Minibinder designs against a C-type lectin domain of the secretory phospholipase A2 receptor

The target is a C-type lectin domain of the secretory phospholipase A2 receptor from Pongo abelii.

Target sequence: HGGFCYKIDTVLRSFDQASSGYYCPPALVTITNRFEQAFITSLIGSVVKMKDSYFWIALQDQNDTGEYTWKPAGQKPEPVQYTHWNAHQPRYSGGCVAMRGRHPPGRWEVKHCRHFKAMSLC

Starting binder: MIFRMIDADGEPQIFVFAGPKEDMERILKAFRKIIEEAKNDEEISRLMKSSEELEGFTERELTLLTQMLKAFRERRKRGGAPFEITLIE

Modelled complex:
Amino acid sequence: HGGFCYKIDTVLRSFDQASSGYYCPPALVTITNRFEQAFITSLIGSVVKMKDSYFWIALQDQNDTGEYTWKPAGQKPEPVQYTHWNAHQPRYSGGCVAMRGRHPPGRWEVKHCRHFKAMSLC
Amino acid sequence: MIFRMIDADGEPQIFVFAGPKEDMERILKAFRKIIEEAKNDEEISRLMKSSEELEGFTERELTLLTQMLKAFRERRKRGGAPFEITLIE
């Protein structure tokens, strides 16, 4: 209880599936500080070796407002203070956010919520 | 501590718990007791919530630990290969 705990679901799913609460209980992760991000970056780099891997996190622009917010399942959207966007991200509004597994690992990118399939970070 | 397991459908599941060694020992002690006692997933959930060894763990931690133990038990029932355990400092 004094550290980090996470689950990585390696089944590729849409954001809608991953965020439903069924496949990723209790919820997709929120990331609020650089220390948590650094741990997760090291983790995914060490345990997942696929070059095209992505991991859903609980960040989306649900209402297509241009503003991305944290919305883990069953909770109110929360504004973002800490970010770890990859270069030129976010590229568009209305999307869902996945973390890159490589090149560089850990950076956040916007993906299509229904059509893009990714692993999940819970 | 990283526990790498494969679920009943052959899909890799990776559970990561990083923290004090004392917490890891408590988790392992609880797992040994509960895996021997529980006869189904419902009993695993009940025993995890009432475990003295896991007192003070958050709801999120208990949810993830419970999922891990359920996956472990299901895999043991199918005669699957041993889980991969990676120790990290």

Every structure and every effect on binding described here comes from computation, not from experiment.

The first mutant carries F17Y, in the binder's second strand, and is predicted to boost binding. Tyr17 packs against target Cys5 just as Phe17 does, so the ring keeps its role while gaining a hydroxyl. Elsewhere, binder Asp23 gains a hydrogen bond to the target's Gly2 backbone and binder Ile88 meets target Phe39, while binder Arg60 and Glu61 stop packing on Cys5. The benefit may come from this resettling, since the hydroxyl shows no bond of its own. This mutant becomes the parent sequence.

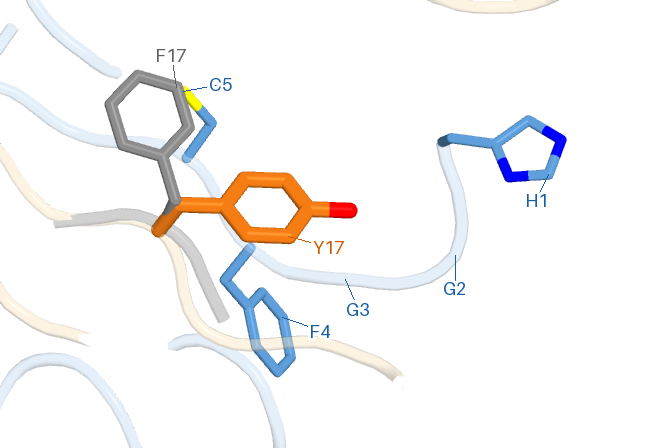
F17Y beside target His1 through Cys5, with the old side chain in gray, the new one in orange and target residues in blue. Throughout, dashed lines are the polar contacts of just the one model drawn; only those that persist from model to model count as bonds in the text.

Combining R26Y, F57L, E61L and I88T is predicted to diminish binding sharply, and the mutant cannot be placed reliably on the target. In the parent sequence, three of these binder residues surround target His1: Arg26 grazes it, Phe57 packs on it and Glu61 hydrogen-bonds to its backbone. Leucine offers neither an aromatic face nor a polar side chain, and threonine has less hydrophobic surface than Ile88 for target Phe39. Any of these could contribute, and none is kept.

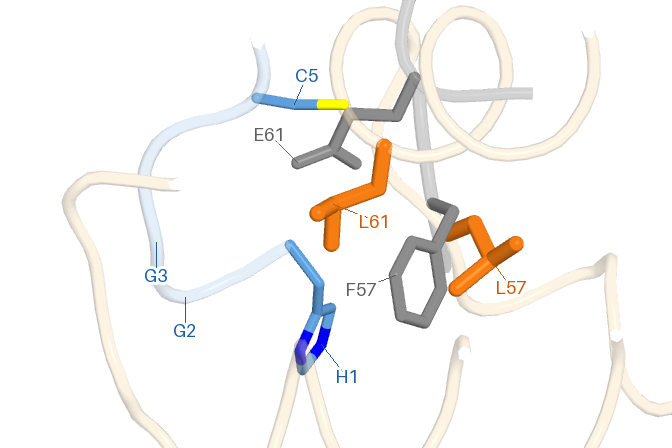
E61L and F57L, laid onto the parent's pose, near target His1, Gly2, Gly3 and Cys5.

N40T is predicted to be harmless, though no help either. Neither asparagine nor threonine makes a lasting target contact from this binder loop, so exchanging one small polar residue for another has little to disturb. The parent sequence stays as it is.

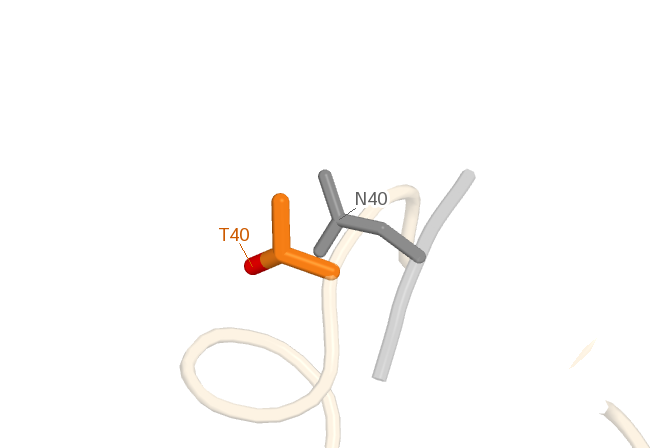
N40T, with no target residue close enough to be drawn.

The L65A mutant underperforms badly in silico. Binder Leu65, in the third helix, has no consistent contact with the target, yet with alanine there the model finds no dependable binding mode. Lost contacts do not explain this. The leucine may support the binder's own packing and so position its neighbor Leu64 against the target. It stays.

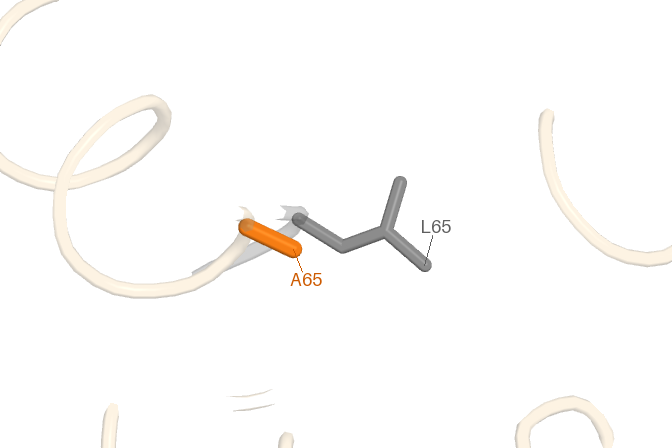
L65A, laid onto the parent's pose, with no target residue near enough to show.

Q67N, further along that helix, is predicted to weaken binding and is dropped. Binder Gln67 hydrogen-bonds to target Lys7 and the backbone of Pro25, and also packs on that proline. Asparagine has the same amide on a side chain one carbon shorter, which probably puts these partners out of reach, although the mutant's pose is too uncertain to confirm it.

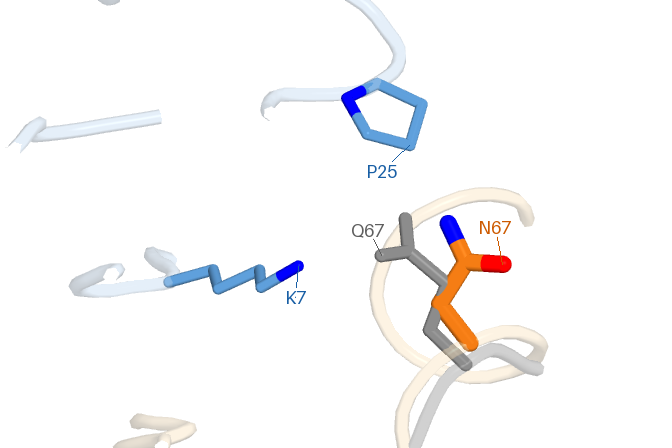
Q67N near target Lys7 and Pro25.

With L64F the design ranks far lower and has no trustworthy pose. Binder Leu64 rests on a hydrophobic patch made of target Cys5, Tyr6 and Pro26. Phenylalanine is also hydrophobic, but its larger, rigid ring may not fit the space between the helix and this patch. Leucine is retained.

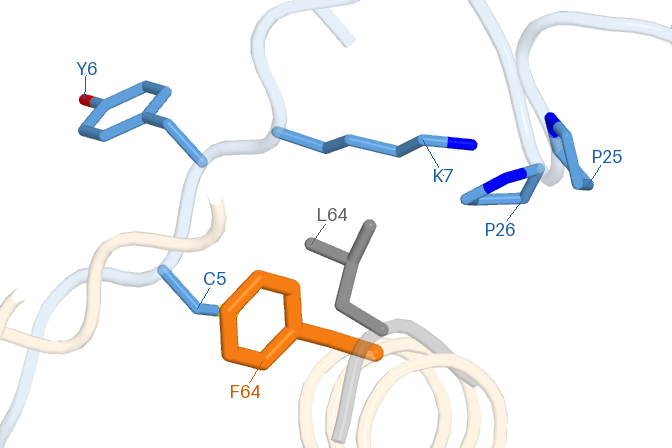
L64F against target Cys5, Tyr6, Lys7, Pro25 and Pro26.

A mutant with R4Y, P12E, G19A and L64V is predicted to be very harmful, and its placement is unresolved. In the parent sequence, binder Arg4 only brushes target Val47, Pro12 lies against target Thr10, and Gly19 sits close to target Gly2 and Gly3. Valine is shorter than Leu64 and less suited to a helix, so it may leave the hydrophobic patch underfilled, but its effect cannot be separated from the other three. The set is discarded.

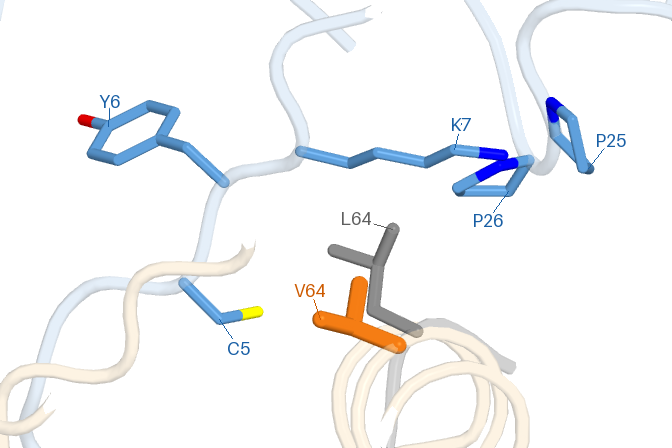
L64V beside target Cys5, Tyr6, Lys7, Pro25 and Pro26.

Together, E11N, P12E, F15W and V16I are predicted to strengthen binding. All lie in the binder's second strand, which pairs with the target strand running through Tyr6 and Ile8. Binder Asn11 packs on target Val11, which Glu11 hardly reaches. Glu12 adds a backbone-to-backbone hydrogen bond with target Thr10, plausibly because it has the amide hydrogen that proline lacks. Trp15 covers target Lys7 as Phe15 does, with a broader ring. Ile16 keeps valine's backbone bond to Tyr6 and its packing on target Leu43, and now packs on Tyr6 and Ile8 too.

These gains seem to outweigh the loss of binder Gln67's bond to target Lys7 and binder Ile88's packing on target Phe39. No single mutation can claim the credit, and all four enter the parent sequence.

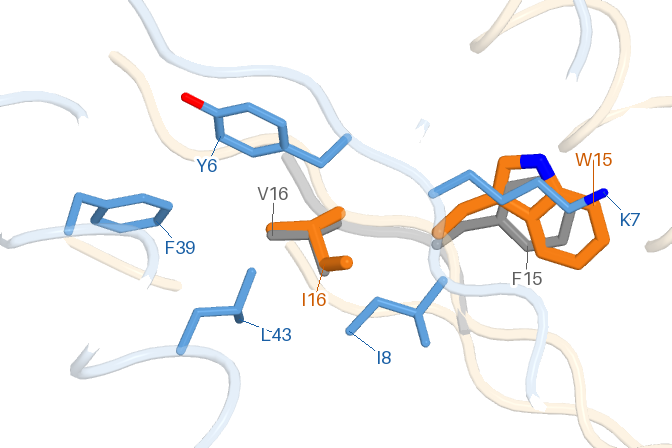
V16I and F15W among target Tyr6, Lys7, Ile8, Phe39 and Leu43.

The combination of R4F, L28N, L64F and G80T ranks much lower and is rejected. Binder Phe4 loses the hydrogen bond that Arg4 now makes to the target's Val47 backbone. Binder Phe64 touches target Cys5 and Tyr6 but no longer Pro26, in keeping with the poor showing of L64F alone. Binder positions 28 and 80 make no steady target contact before or after, though asparagine in place of a helical leucine could unsettle the fold. Contacts with target Gly2 and Asp9 also fall away, while binder Tyr17 gains one with Gly3.

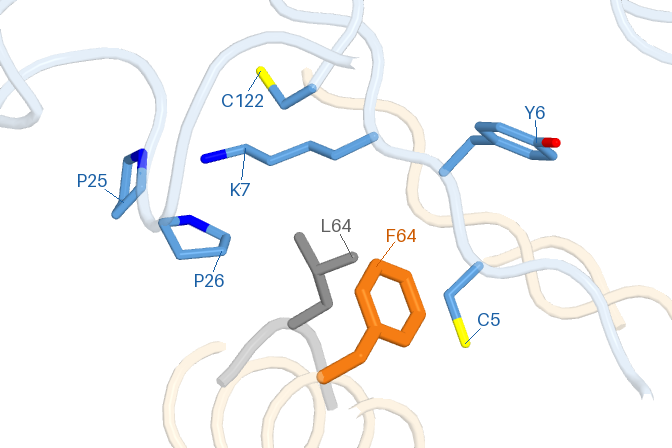
L64F with target Cys5, Tyr6, Lys7, Pro25, Pro26 and Cys122.

Introducing Q13N, A18L, P20Q and Q67R is predicted to diminish binding greatly, leaving no credible model of the complex. Each replaces a binder residue that touches the target. Gln13 hydrogen-bonds to target Lys7 and Asp9, Ala18 pairs with the Phe4 backbone and packs on Phe39, Pro20 rests on Gly2, and Gln67 engages Pro25. Shortening Gln13 could break its bonds, and arginine could be repelled by Lys7, but these are only possibilities. None is carried forward.

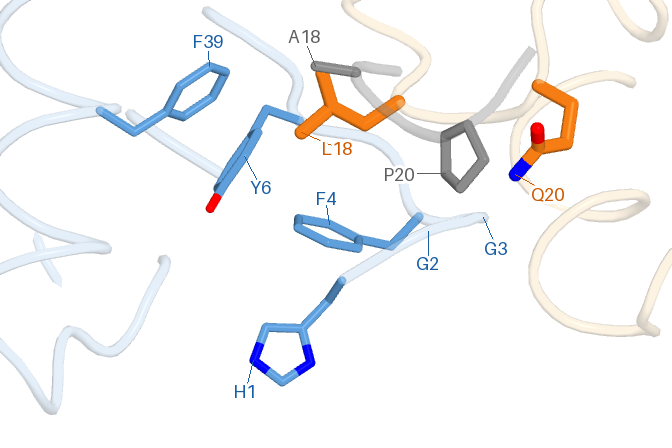
A18L and P20Q near target His1 through Phe4, Tyr6 and Phe39.

The mutant bearing G19A, D23R, R60K and Q67N also underperforms by a wide margin in silico and is set aside. Binder Arg23 loses Asp23's hydrogen bonds to target His1 and Gly2, Ala19 makes no steady contact, and binder Phe57 and Glu61 let go of His1. Lys60 packs on target Cys5 and Pro26 but lacks Arg60's bonds to the backbones of Cys5 and Cys122, suggesting that positive charge alone cannot replace arginine's forked set of donors. Binder Asn67 scarcely reaches target Pro25, which fits the earlier idea that it is too short.

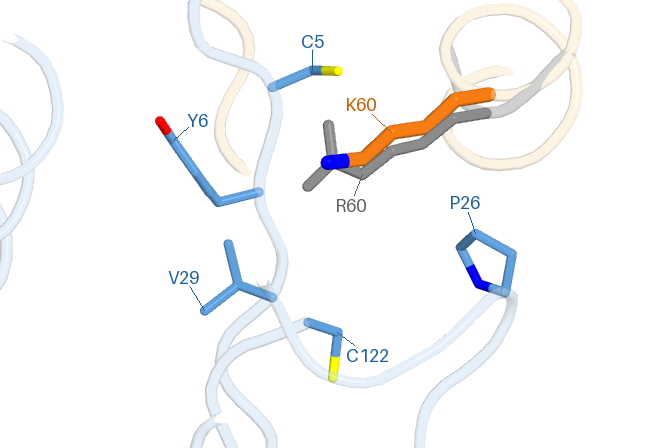
R60K near target Cys5, Tyr6, Pro26, Val29 and Cys122.

I88M leaves the ranking essentially unchanged. In the current parent sequence, binder Ile88 only skims target Phe39, and methionine makes no regular contact at all. So marginal a contact appears to cost little when lost, and the parent sequence keeps isoleucine.

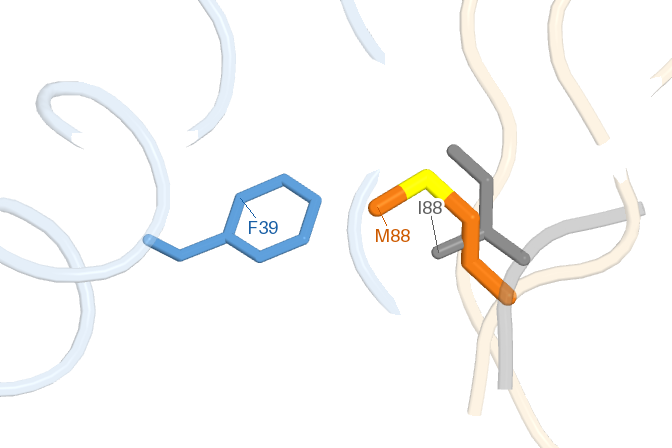
I88M near target Phe39.

Taken together, A18Y, R26V, L64M and Q67R are predicted to weaken binding. Binder Tyr18 keeps alanine's contacts with target Phe4 and Phe39, while Val26 gives up a faint one with target His1. Binder Met64 reaches target Lys7 and Cys122 as well as Cys5 and Tyr6, but leaves Pro26. Binder Arg67 trades a bond to the target's Pro25 backbone for one to that of Tyr22. Meanwhile binder Arg60 loses its bond to Cys122 and Glu12 its packing on target Thr10. Longer side chains thus find new partners, apparently at the expense of better ones, and the mutant is not adopted.

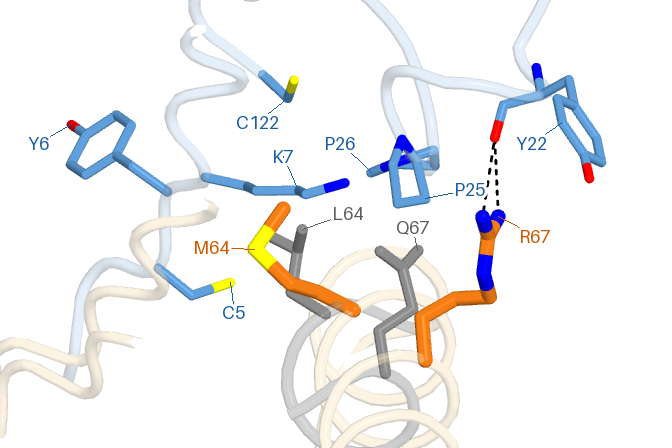
L64M and Q67R with target Cys5, Tyr6, Lys7, Tyr22, Pro25, Pro26 and Cys122.

On its own, R60L is predicted to be severely harmful, and no convincing pose emerges. A leucine side chain cannot donate the hydrogen bonds that binder Arg60 makes to the backbones of target Cys5 and Cys122. As with the lysine-containing mutant, the likely lesson is that this spot needs those bonds more than hydrophobic cover. Arginine remains.

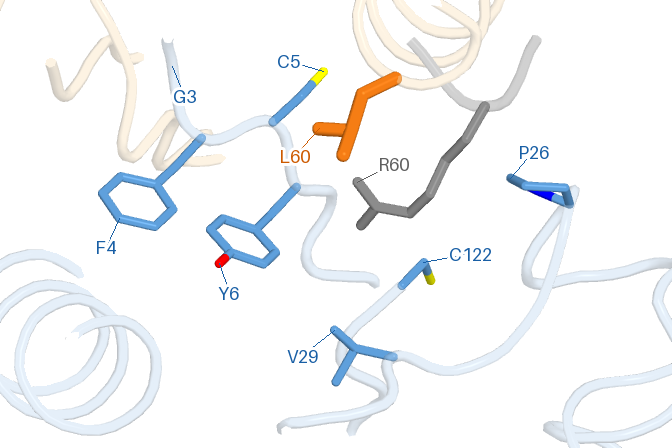
R60L, laid onto the parent's pose, near target Gly3 through Tyr6, Pro26, Val29 and Cys122.

E12N ranks far below the parent sequence and is not kept. Binder Asn12 has the same backbone bonds and packing with target Thr10 as Glu12, so the contacts offer no explanation. Glutamate's negative charge or its greater comfort in a strand may matter, but neither is established.

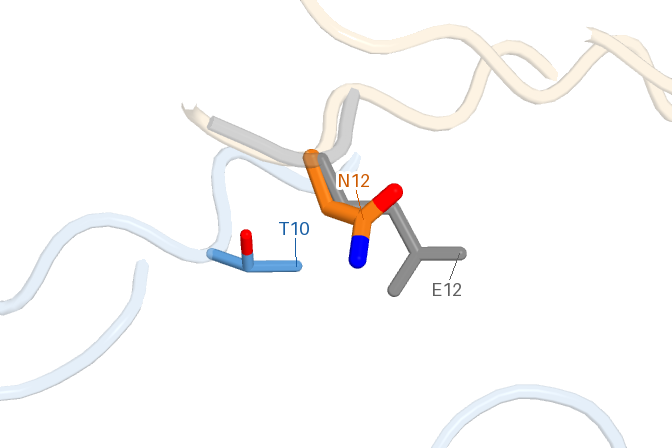
E12N beside target Thr10.

Moving a single methyl group with I16L is predicted to diminish binding. Binder Leu16 still bonds to the target's Tyr6 backbone and packs on Tyr6, Ile8 and Leu43, and binder Ile2 even gains contact with target Val47. The difference may lie in shape: isoleucine, like the original valine, branches next to the backbone, which favors a strand. Ile16 is kept.

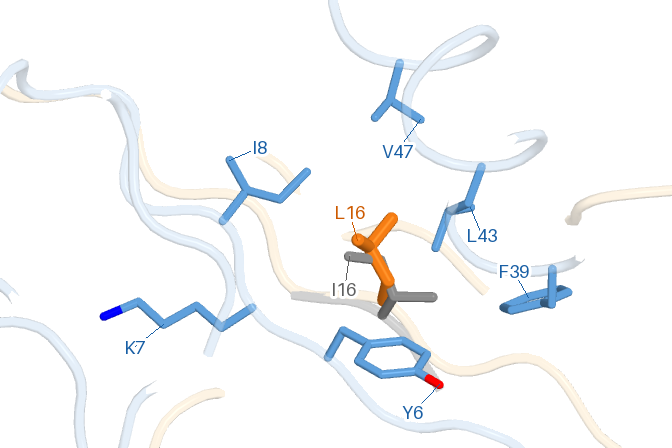
I16L among target Tyr6, Lys7, Ile8, Phe39, Leu43 and Val47.

The E61H mutant, altered in the third helix, outperforms the parent sequence in silico. Binder Glu61 packs on target His1 and bonds to its backbone, whereas His61 bonds to the Gly3 backbone and packs on Cys5. Binder Tyr17 also gains a hydrogen bond to the target's Gly2 backbone, and binder Leu65 comes to rest on Cys5. A ring that can both pack and hydrogen-bond seems to suit this mix of exposed backbone and hydrophobic surface. The mutation is adopted.

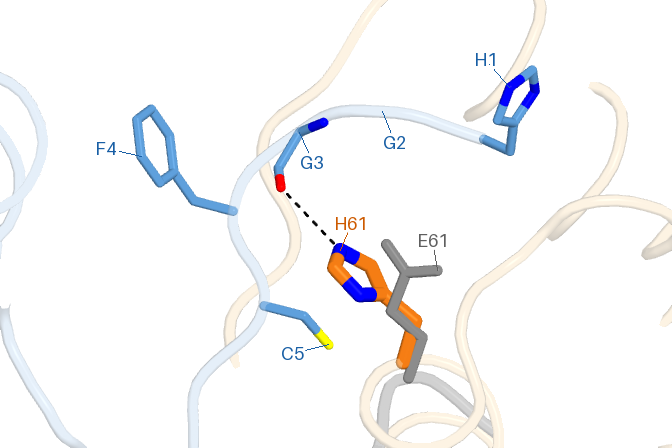
E61H beside target His1 through Cys5.

This last mutant is the best design overall, carrying E11N, P12E, F15W, V16I, F17Y and E61H. It ranks far higher than the starting binder, and its interface is predicted with confidence.

Final binder: MIFRMIDADGNEQIWIYAGPKEDMERILKAFRKIIEEAKNDEEISRLMKSSEELEGFTERHLTLLTQMLKAFRERRKRGGAPFEITLIE

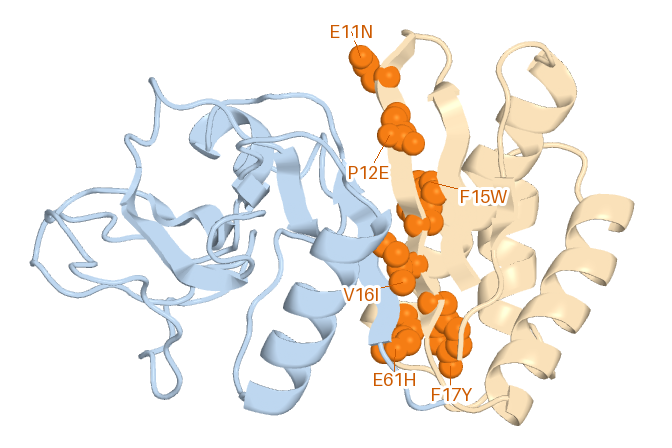
The whole final complex, with the target in pale blue, the binder in pale orange and side chains that differ from the start as orange spheres.

The predictions favor a binder strand that pairs through positions 12, 14, 16 and 18 with the backbone of target Thr10, Ile8, Tyr6 and Phe4. On that strand they prefer glutamate to asparagine at 12, isoleucine to leucine at 16, and tyrosine to phenylalanine at 17. Binder Asn11, Gln13 and Trp15 cover target Val11, Asp9 and Lys7, and binder Asp23 and Phe57 hold the target's first residues, though none of these is tested alone.

On the binder's third helix, the predictions favor Arg60 for the backbones of target Cys5 and Cys122, His61 for Gly3 and Cys5, Leu64 for Cys5 and Pro26, Leu65 as likely support, and Gln67 to reach Pro25. They argue against leucine at 60, an aromatic ring at 64, and shorter side chains at 65 or 67. The conservative changes tried at binder positions 40 and 88 make little predicted difference.